# Substitutions in a nanobody against bacterial S23 ribosomal protein

Target, bacterial S23 ribosomal protein: MNYFKELKVWQKAIDLVTDTYLKSMTFPKEEIYGLTSQIRRSAVSVPSNIAEGCGRKSNKDFSNFLGIALGSAFEFETQLIICKNIDYINAIDFQKLEEEVHYIQNMIIKLQSTL

Starting nanobody, numbered sequentially along the chain: DVQLVESGGGLVQPGGSLRLSCAASGFTFSLYATGWFRQAPGKEREFIGAIKGSDGRTFYAVSVKGRFTISRDNSKNTLYLQMNSLRPEDTAVYYCAALVYDPRERGYGFVYWGQGTLVTVSS

Predicted starting complex, target first:
Amino acid sequence: MNYFKELKVWQKAIDLVTDTYLKSMTFPKEEIYGLTSQIRRSAVSVPSNIAEGCGRKSNKDFSNFLGIALGSAFEFETQLIICKNIDYINAIDFQKLEEEVHYIQNMIIKLQSTL
Amino acid sequence: DVQLVESGGGLVQPGGSLRLSCAASGFTFSLYATGWFRQAPGKEREFIGAIKGSDGRTFYAVSVKGRFTISRDNSKNTLYLQMNSLRPEDTAVYYCAALVYDPRERGYGFVYWGQGTLVTVSS
């Protein structure tokens, strides 16, 4: 049963991945194996761990994978702040991406609280 | 069975305009981003811009900002590139591509590509 695609948190996480890939296309080429790769990896990890948790049979296992997804969302935000501080992302794009990841973090926390 | 087919390339004079189309199938057009790349002879493939399927936001490379416009028609699963104020340095093969999950790479990427359409801007 493939219900994870119907979760709003998963859909928002996919949207964050899309935004991250498109914004990071504008990063300097020397970052392709550095910050570009790192921020894309942390972004992809969020929906991946949500989906992995949905495949588990117990709420405890589900909550554990949501915790991993939340950690990946914090890692993403850290890398996003770094990108802003070194001027790879302007203030407007930073605010948008930060709002997106904060929304996802809050949704994960809320979902965990119901388990 | 993702398919992307570009059309609309041709010869155009500097300062002219051209509109490219990309017919897409085999993926959820409204969920994923699609975009345009180009490759001039002897150069690396260059990102031009993309449009998000979910909300229609666009992203453009600095080199084409203000001259090129990306749009889409979800009912026809078609991506468009409107190119204005063309310059000789815009001469390239133009490709459309889709940002999708690649199971082999276990990540997202521009994995599916069209065959390309040639745009020549002759001075």

All structures and binding effects were computed rather than measured.

## Tyrosine 108 to isoleucine

Changing tyrosine 108 to isoleucine was predicted to make the nanobody bind better. This CDR3 residue lost a backbone hydrogen bond to target Tyr21 but still packed against Val17 and Tyr21, while binder Phe110 gained contact with Tyr21. A compact, branched side chain may fit this hydrophobic patch better. The mutant became the current lead.

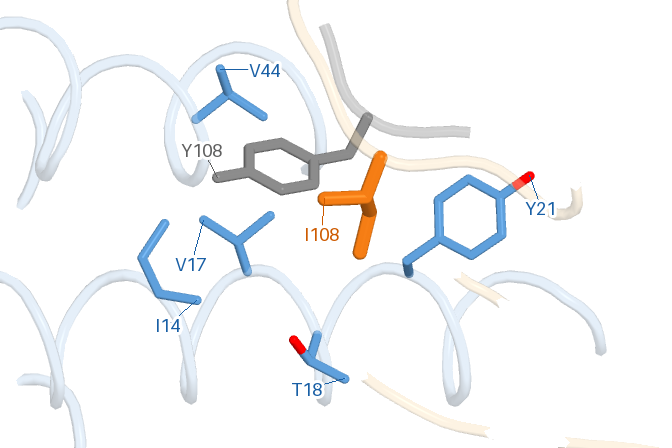
Tyrosine 108 (gray) to isoleucine (orange), with target residues including Val17 and Tyr21 in blue. Dashes in these pictures mark polar contacts in a single prediction; some don't hold up in repeat predictions, and the text doesn't count them.

## Tyrosine 32 to methionine and phenylalanine 110 to tryptophan

The mutant combining tyrosine 32 to methionine and phenylalanine 110 to tryptophan was predicted to perform on par with the current lead and was not kept. Binder residue 32, in CDR1, moved from target Ile14 to Thr18. Residue 110, in CDR3, retained target Leu22 but exchanged Tyr21 for Met25. These trades may have roughly cancelled.

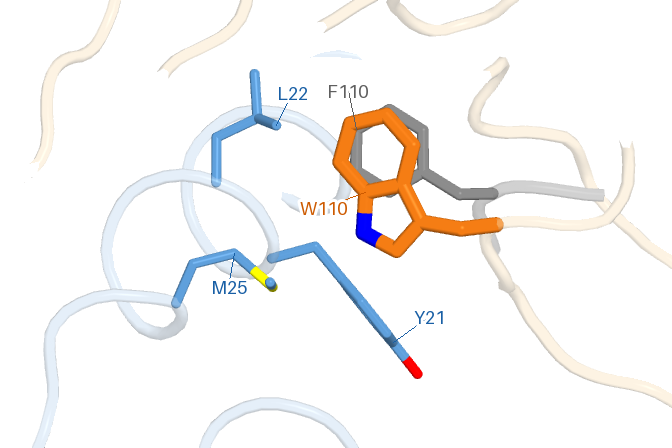
Phenylalanine 110 to tryptophan, with target Tyr21, Leu22 and Met25.

## Proline 103 to valine and glycine 107 to serine

Together, proline 103 to valine and glycine 107 to serine rendered the binder more potent in the prediction. Neither CDR3 position had engaged the target consistently; now Val103 made hydrophobic contact with target Phe4, and Ser107 grazed Val44. Binder Tyr101 and Arg106 also gained packing against target Pro47 and Ser48, respectively, suggesting a better-seated loop. Both substitutions were carried forward.

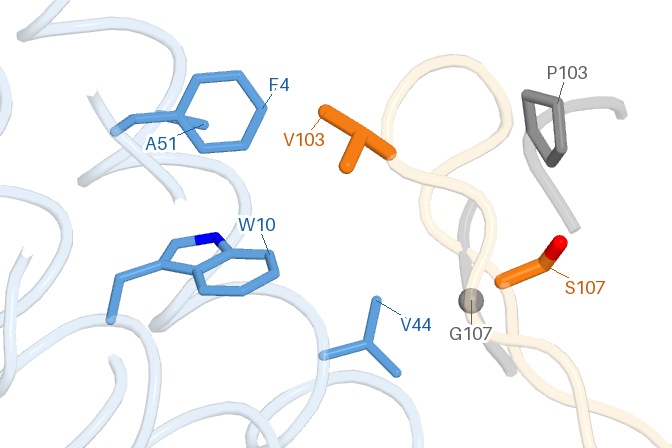
Proline 103 to valine and glycine 107 to serine near target Phe4 and Val44, with the old binder overlaid on the new pose.

## Serine 54 to histidine, tyrosine 101 to phenylalanine and phenylalanine 110 to tyrosine

Changing serine 54 to histidine, tyrosine 101 to phenylalanine and phenylalanine 110 to tyrosine made predicted binding far worse. In the current lead, Ser54 in CDR2 hydrogen-bonded to target Asp15, Tyr101 did so to target Ser48, and Phe110 lay against target Tyr21 and Leu22. The mutant could not be placed reliably, leaving the cause unresolved, and was discarded.

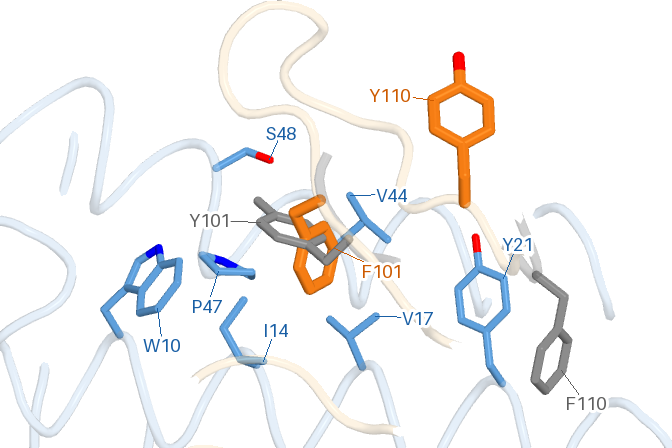
Tyrosine 101 to phenylalanine and phenylalanine 110 to tyrosine, with target Ile14, Tyr21 and Ser48.

## Arginine 57 to histidine

The arginine 57 to histidine mutant performed about as well as the current lead in the model. In CDR2, arginine had formed salt bridges with target Asp19 and Glu100 while lying against the like-charged Lys96; histidine only brushed Lys96. Binder Glu44 also lost its salt bridge to target Lys29. Reduced repulsion may have offset lost attraction. Arg57 was retained.

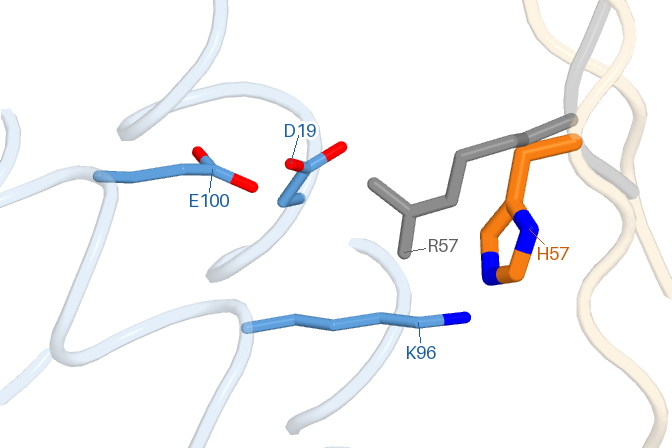
Arginine 57 to histidine, with target Asp19, Lys96 and Glu100.

## Arginine 106 to proline

Arginine 106 to proline was predicted to render the binder far less potent and was dropped. Arginine had rested against target Ser48, whereas the mutant had no dependable binding geometry. Proline restricts the backbone and may have distorted CDR3.

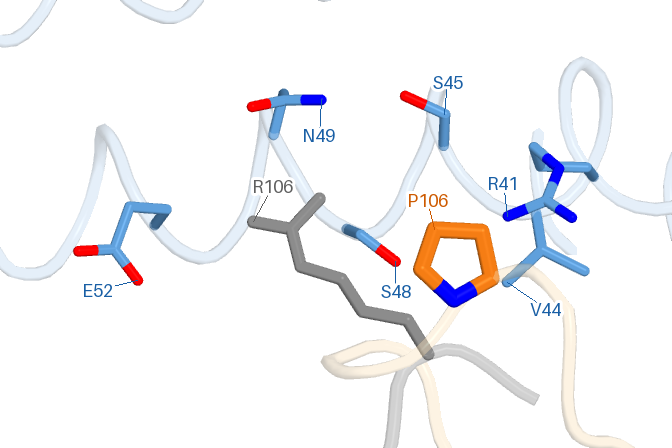
Arginine 106 to proline, with target Val44, Ser48 and Glu52.

## Tyrosine 101 to tryptophan, arginine 106 to glutamine and phenylalanine 110 to isoleucine

With tyrosine 101 to tryptophan, arginine 106 to glutamine and phenylalanine 110 to isoleucine, the nanobody was expected to bind far worse. Residue 101 lost its contact with target Trp10 and its hydrogen bonds to Ser48. Gln106 only skimmed target Val44 and Ser48, and residue 110 exchanged target Tyr21 and Leu22 for Met25. Any of these losses could have contributed, and none of the substitutions was kept.

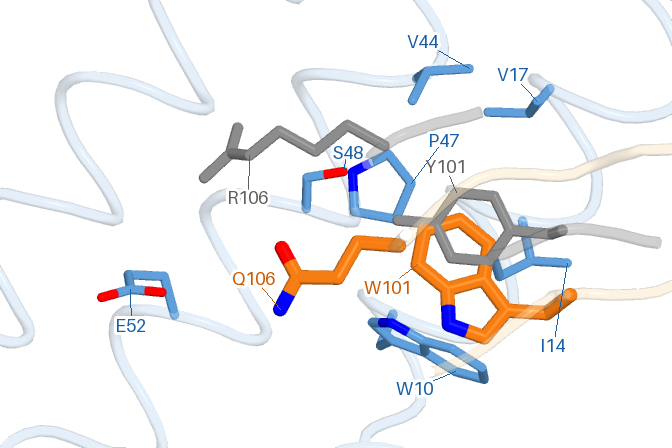
Tyrosine 101 to tryptophan and arginine 106 to glutamine, with target Trp10, Ile14 and Ser48.

## Phenylalanine 59 to tryptophan, tyrosine 101 to glutamate and isoleucine 108 to leucine

The mutant carrying phenylalanine 59 to tryptophan, tyrosine 101 to glutamate and isoleucine 108 to leucine was predicted to perform far worse than the current lead and was rejected. Residue 59 in CDR2 lost target Asp19, and residue 108 lost target Val44. Glu101 made no lasting contact, plausibly because its charge suited the nonpolar patch of target Trp10, Ile14 and Pro47 poorly, although its effect was not isolated.

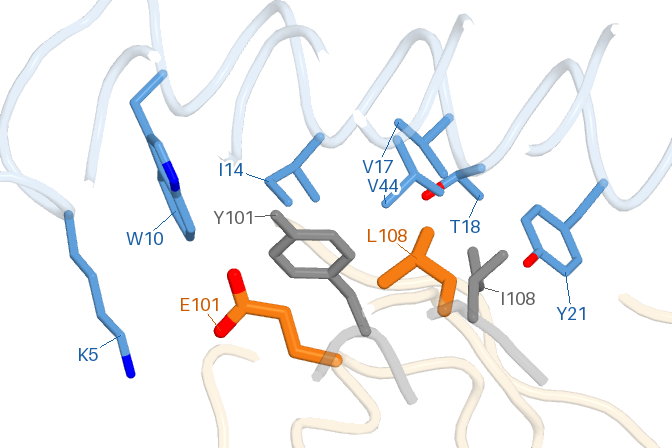
Isoleucine 108 to leucine and tyrosine 101 to glutamate, with target Trp10, Ile14 and Tyr21.

## Lysine 52 to tyrosine

Lysine 52 to tyrosine sharply reduced predicted potency. This CDR2 lysine had formed salt bridges with target Asp15 and Asp19. Tyrosine packed against both, as well as Thr18 and Leu22, and hydrogen-bonded to Asp19. Broader packing apparently could not replace a positive charge between two carboxylates, and Lys52 stayed.

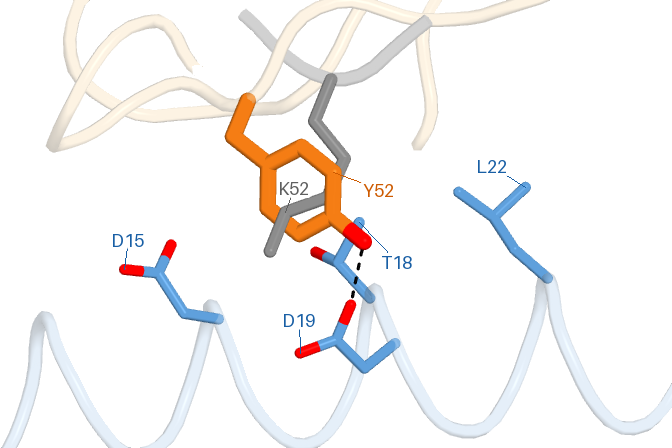
Lysine 52 to tyrosine, with target Asp15, Thr18, Asp19 and Leu22.

## Threonine 28 to isoleucine, tyrosine 32 to asparagine and tyrosine 101 to phenylalanine

Changing threonine 28 to isoleucine, tyrosine 32 to asparagine and tyrosine 101 to phenylalanine improved predicted binding. In CDR1, residue 28 remained without stable contact, while Asn32 hydrogen-bonded to target Thr18, unlike the current lead's tyrosine. Phe101, lacking the hydroxyl, lost the hydrogen bonds to target Ser48, kept Ile14, and exchanged Trp10 and Pro47 for Val44. All three were carried forward, their separate contributions unknown. Phe101 alone therefore seemed unlikely to explain the earlier loss alongside His54 and Tyr110.

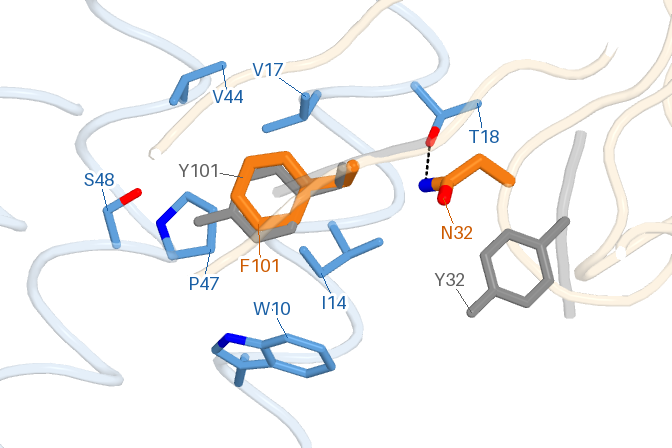
Tyrosine 101 to phenylalanine and tyrosine 32 to asparagine, with target Ile14, Thr18 and Val44.

## Arginine 106 to threonine

In the model, the arginine 106 to threonine mutant performed far worse than the current lead and was set aside. Threonine preserved packing against target Ser48 but lost the salt bridge that arginine by now made with Glu52. The position probably needed arginine's reach and charge.

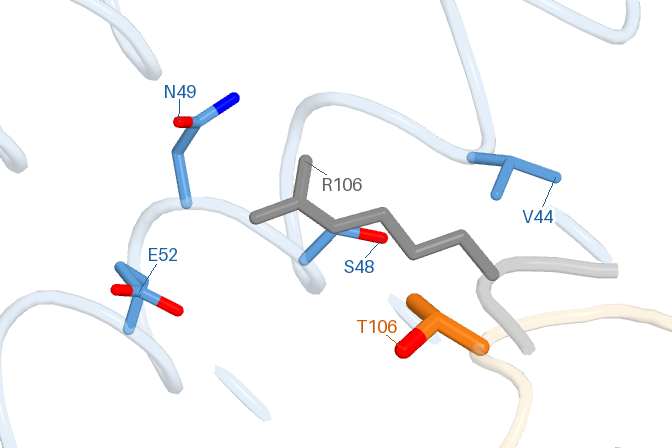
Arginine 106 to threonine, with target Ser48 and Glu52.

## Serine 107 to methionine

Serine 107 to methionine was predicted to render the binder less potent and was not adopted. Serine's light contact with target Val44 disappeared, and binder Phe101 shifted from Val44 toward target Val17 and Thr18. The longer side chain found no steady partner and may have displaced the loop.

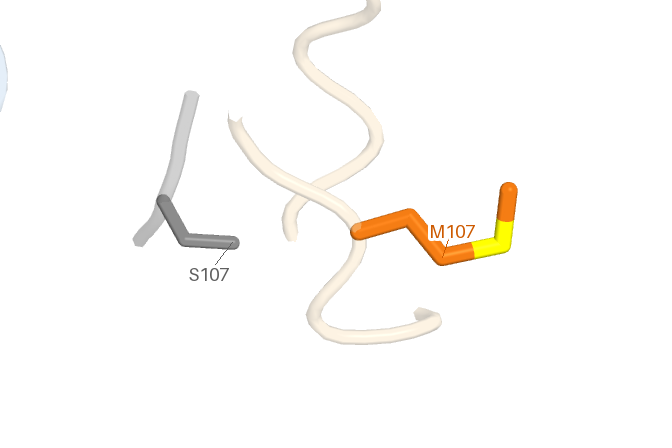
Serine 107 to methionine, with the old binder overlaid on the new pose.

## Phenylalanine 101 to methionine and serine 107 to arginine

Phenylalanine 101 to methionine with serine 107 to arginine made modelled binding far worse. Residue 101 traded target Val44 for Val17, and Arg107, like serine, only grazed Val44. Binder Asn32 lost its hydrogen bond to target Thr18, and Val103 left target Phe4, suggesting a wider rearrangement. Neither substitution was kept.

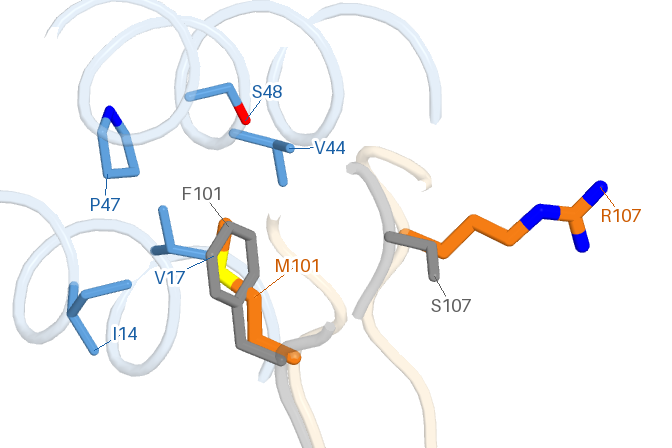
Phenylalanine 101 to methionine and serine 107 to arginine, with target Ile14, Val17 and Val44.

## Phenylalanine 101 to leucine and glycine 109 to threonine

The mutant pairing phenylalanine 101 to leucine with glycine 109 to threonine fell far below the current lead in predicted binding and was discarded. Leu101 lost target Val44 and scarcely reached Ile14, Thr109 lost glycine's marginal contact with target Tyr21, and binder Val103 again left target Phe4. Reduced bulk at 101, added bulk at 109, or both may have unsettled CDR3.

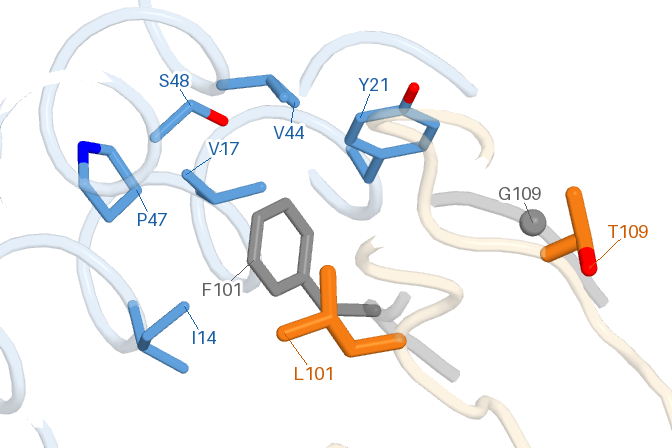
Phenylalanine 101 to leucine and glycine 109 to threonine, with target Ile14, Tyr21 and Val44.

## Asparagine 32 to serine, lysine 52 to phenylalanine and phenylalanine 59 to leucine

Asparagine 32 to serine, lysine 52 to phenylalanine and phenylalanine 59 to leucine together greatly lowered computed potency and were rejected. Residue 32 lost its hydrogen bond to target Thr18, residue 52 lost both salt bridges, and residue 59 lost target Asp19. The result was consistent with a need for charge at 52, without isolating it.

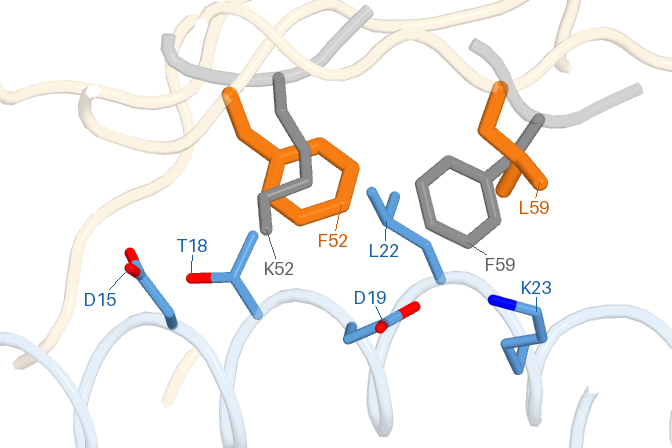
Lysine 52 to phenylalanine and phenylalanine 59 to leucine, with target Asp15, Asp19 and Leu22.

## Glycine 53 to serine

Glycine 53 to serine was predicted to make the nanobody bind better, and the mutant became the current lead. Neither residue at this CDR2 position contacted the target consistently. Binder Phe101 gained packing against target Val17, but the contacts offered no direct explanation.

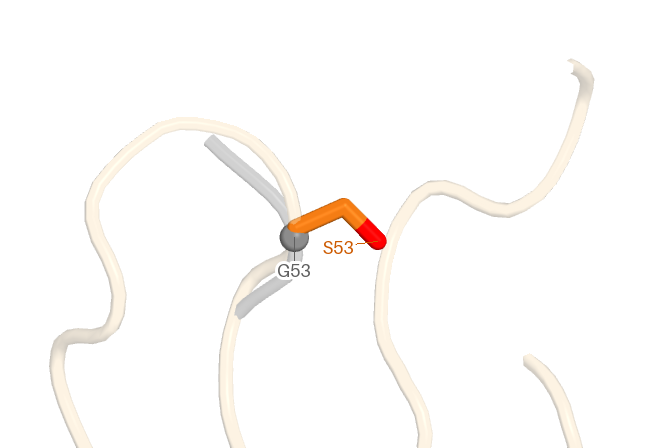
Glycine 53 to serine in the binder.

## Glycine 109 to phenylalanine

The glycine 109 to phenylalanine mutant was expected to perform far worse than the current lead and was dropped. Both residues merely brushed target Tyr21, so contacts did not explain the loss. CDR3 may require glycine's small size or backbone freedom here, which would also fit the Thr109 result.

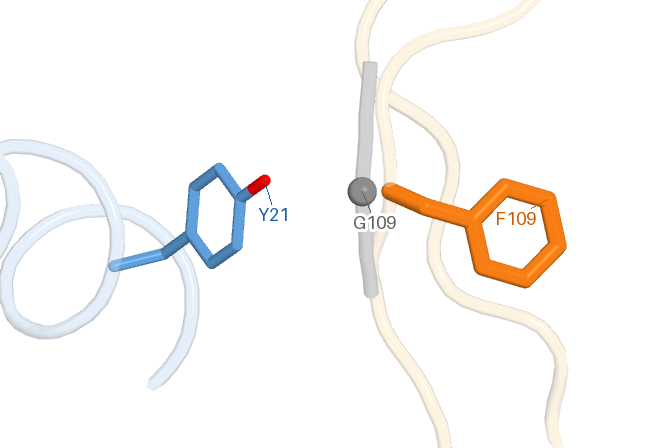
Glycine 109 to phenylalanine, with target Tyr21.

## Arginine 57 to glycine

Arginine 57 to glycine left predicted potency about the same and was not carried forward. Glycine removed both the salt bridges to target Asp19 and Glu100 and the close approach to Lys96. As with histidine, lost attraction and relieved repulsion may have balanced.

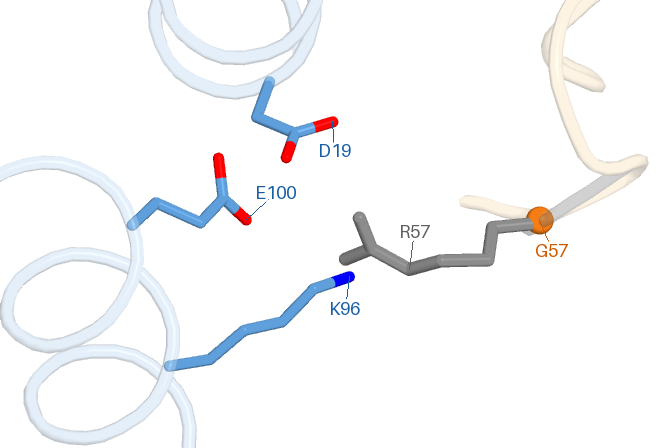
Arginine 57 to glycine, with target Asp19, Lys96 and Glu100.

## Final design and target preferences

The best design carried threonine 28 to isoleucine, tyrosine 32 to asparagine, glycine 53 to serine, tyrosine 101 to phenylalanine, proline 103 to valine, glycine 107 to serine and tyrosine 108 to isoleucine. It was predicted to bind far better than the starting nanobody, with a confidently modelled interface.

Final sequence: DVQLVESGGGLVQPGGSLRLSCAASGFIFSLNATGWFRQAPGKEREFIGAIKSSDGRTFYAVSVKGRFTISRDNSKNTLYLQMNSLRPEDTAVYYCAALVFDVRERSIGFVYWGQGTLVTVSS

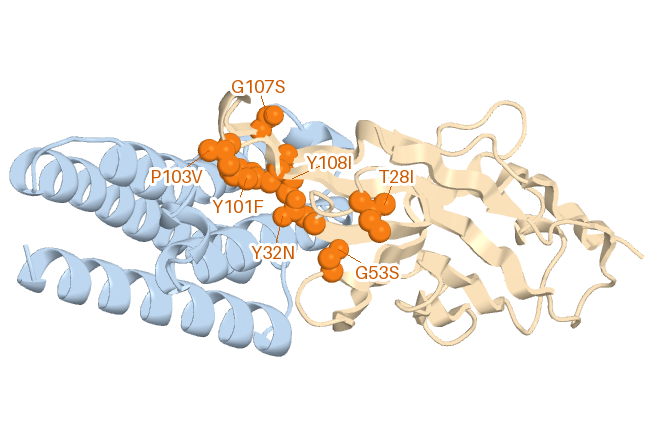
The final complex, with the target in pale blue, the binder in pale orange and substituted side chains as orange spheres.

The predictions favored a hydrophobic CDR3 surface: Phe101 against target Ile14, Val17 and Val44, Val103 against target Phe4, and Leu99, Ile108 and Phe110 around target Tyr21. Binder Phe37, Phe47, Ala50 and Phe59 covered the patch formed by target Leu22 and Met25, although none was tested alone.

They also favored positive charge at two sites, with Lys52 between target Asp15 and Asp19 and Arg106 beside target Glu52. Binder Ser54 and Glu44 added polar contacts to target Asp15 and Lys29, respectively, whereas Arg57 was replaceable despite its salt bridges. Small residues were preferred at binder positions 107 and 109, and serine over glycine at 53. The predictions argued against neutral replacements at 52 or 106 and bulk at 107 or 109. They also disfavored tryptophan, glutamate, methionine and leucine at 101, though these were tried only alongside other substitutions.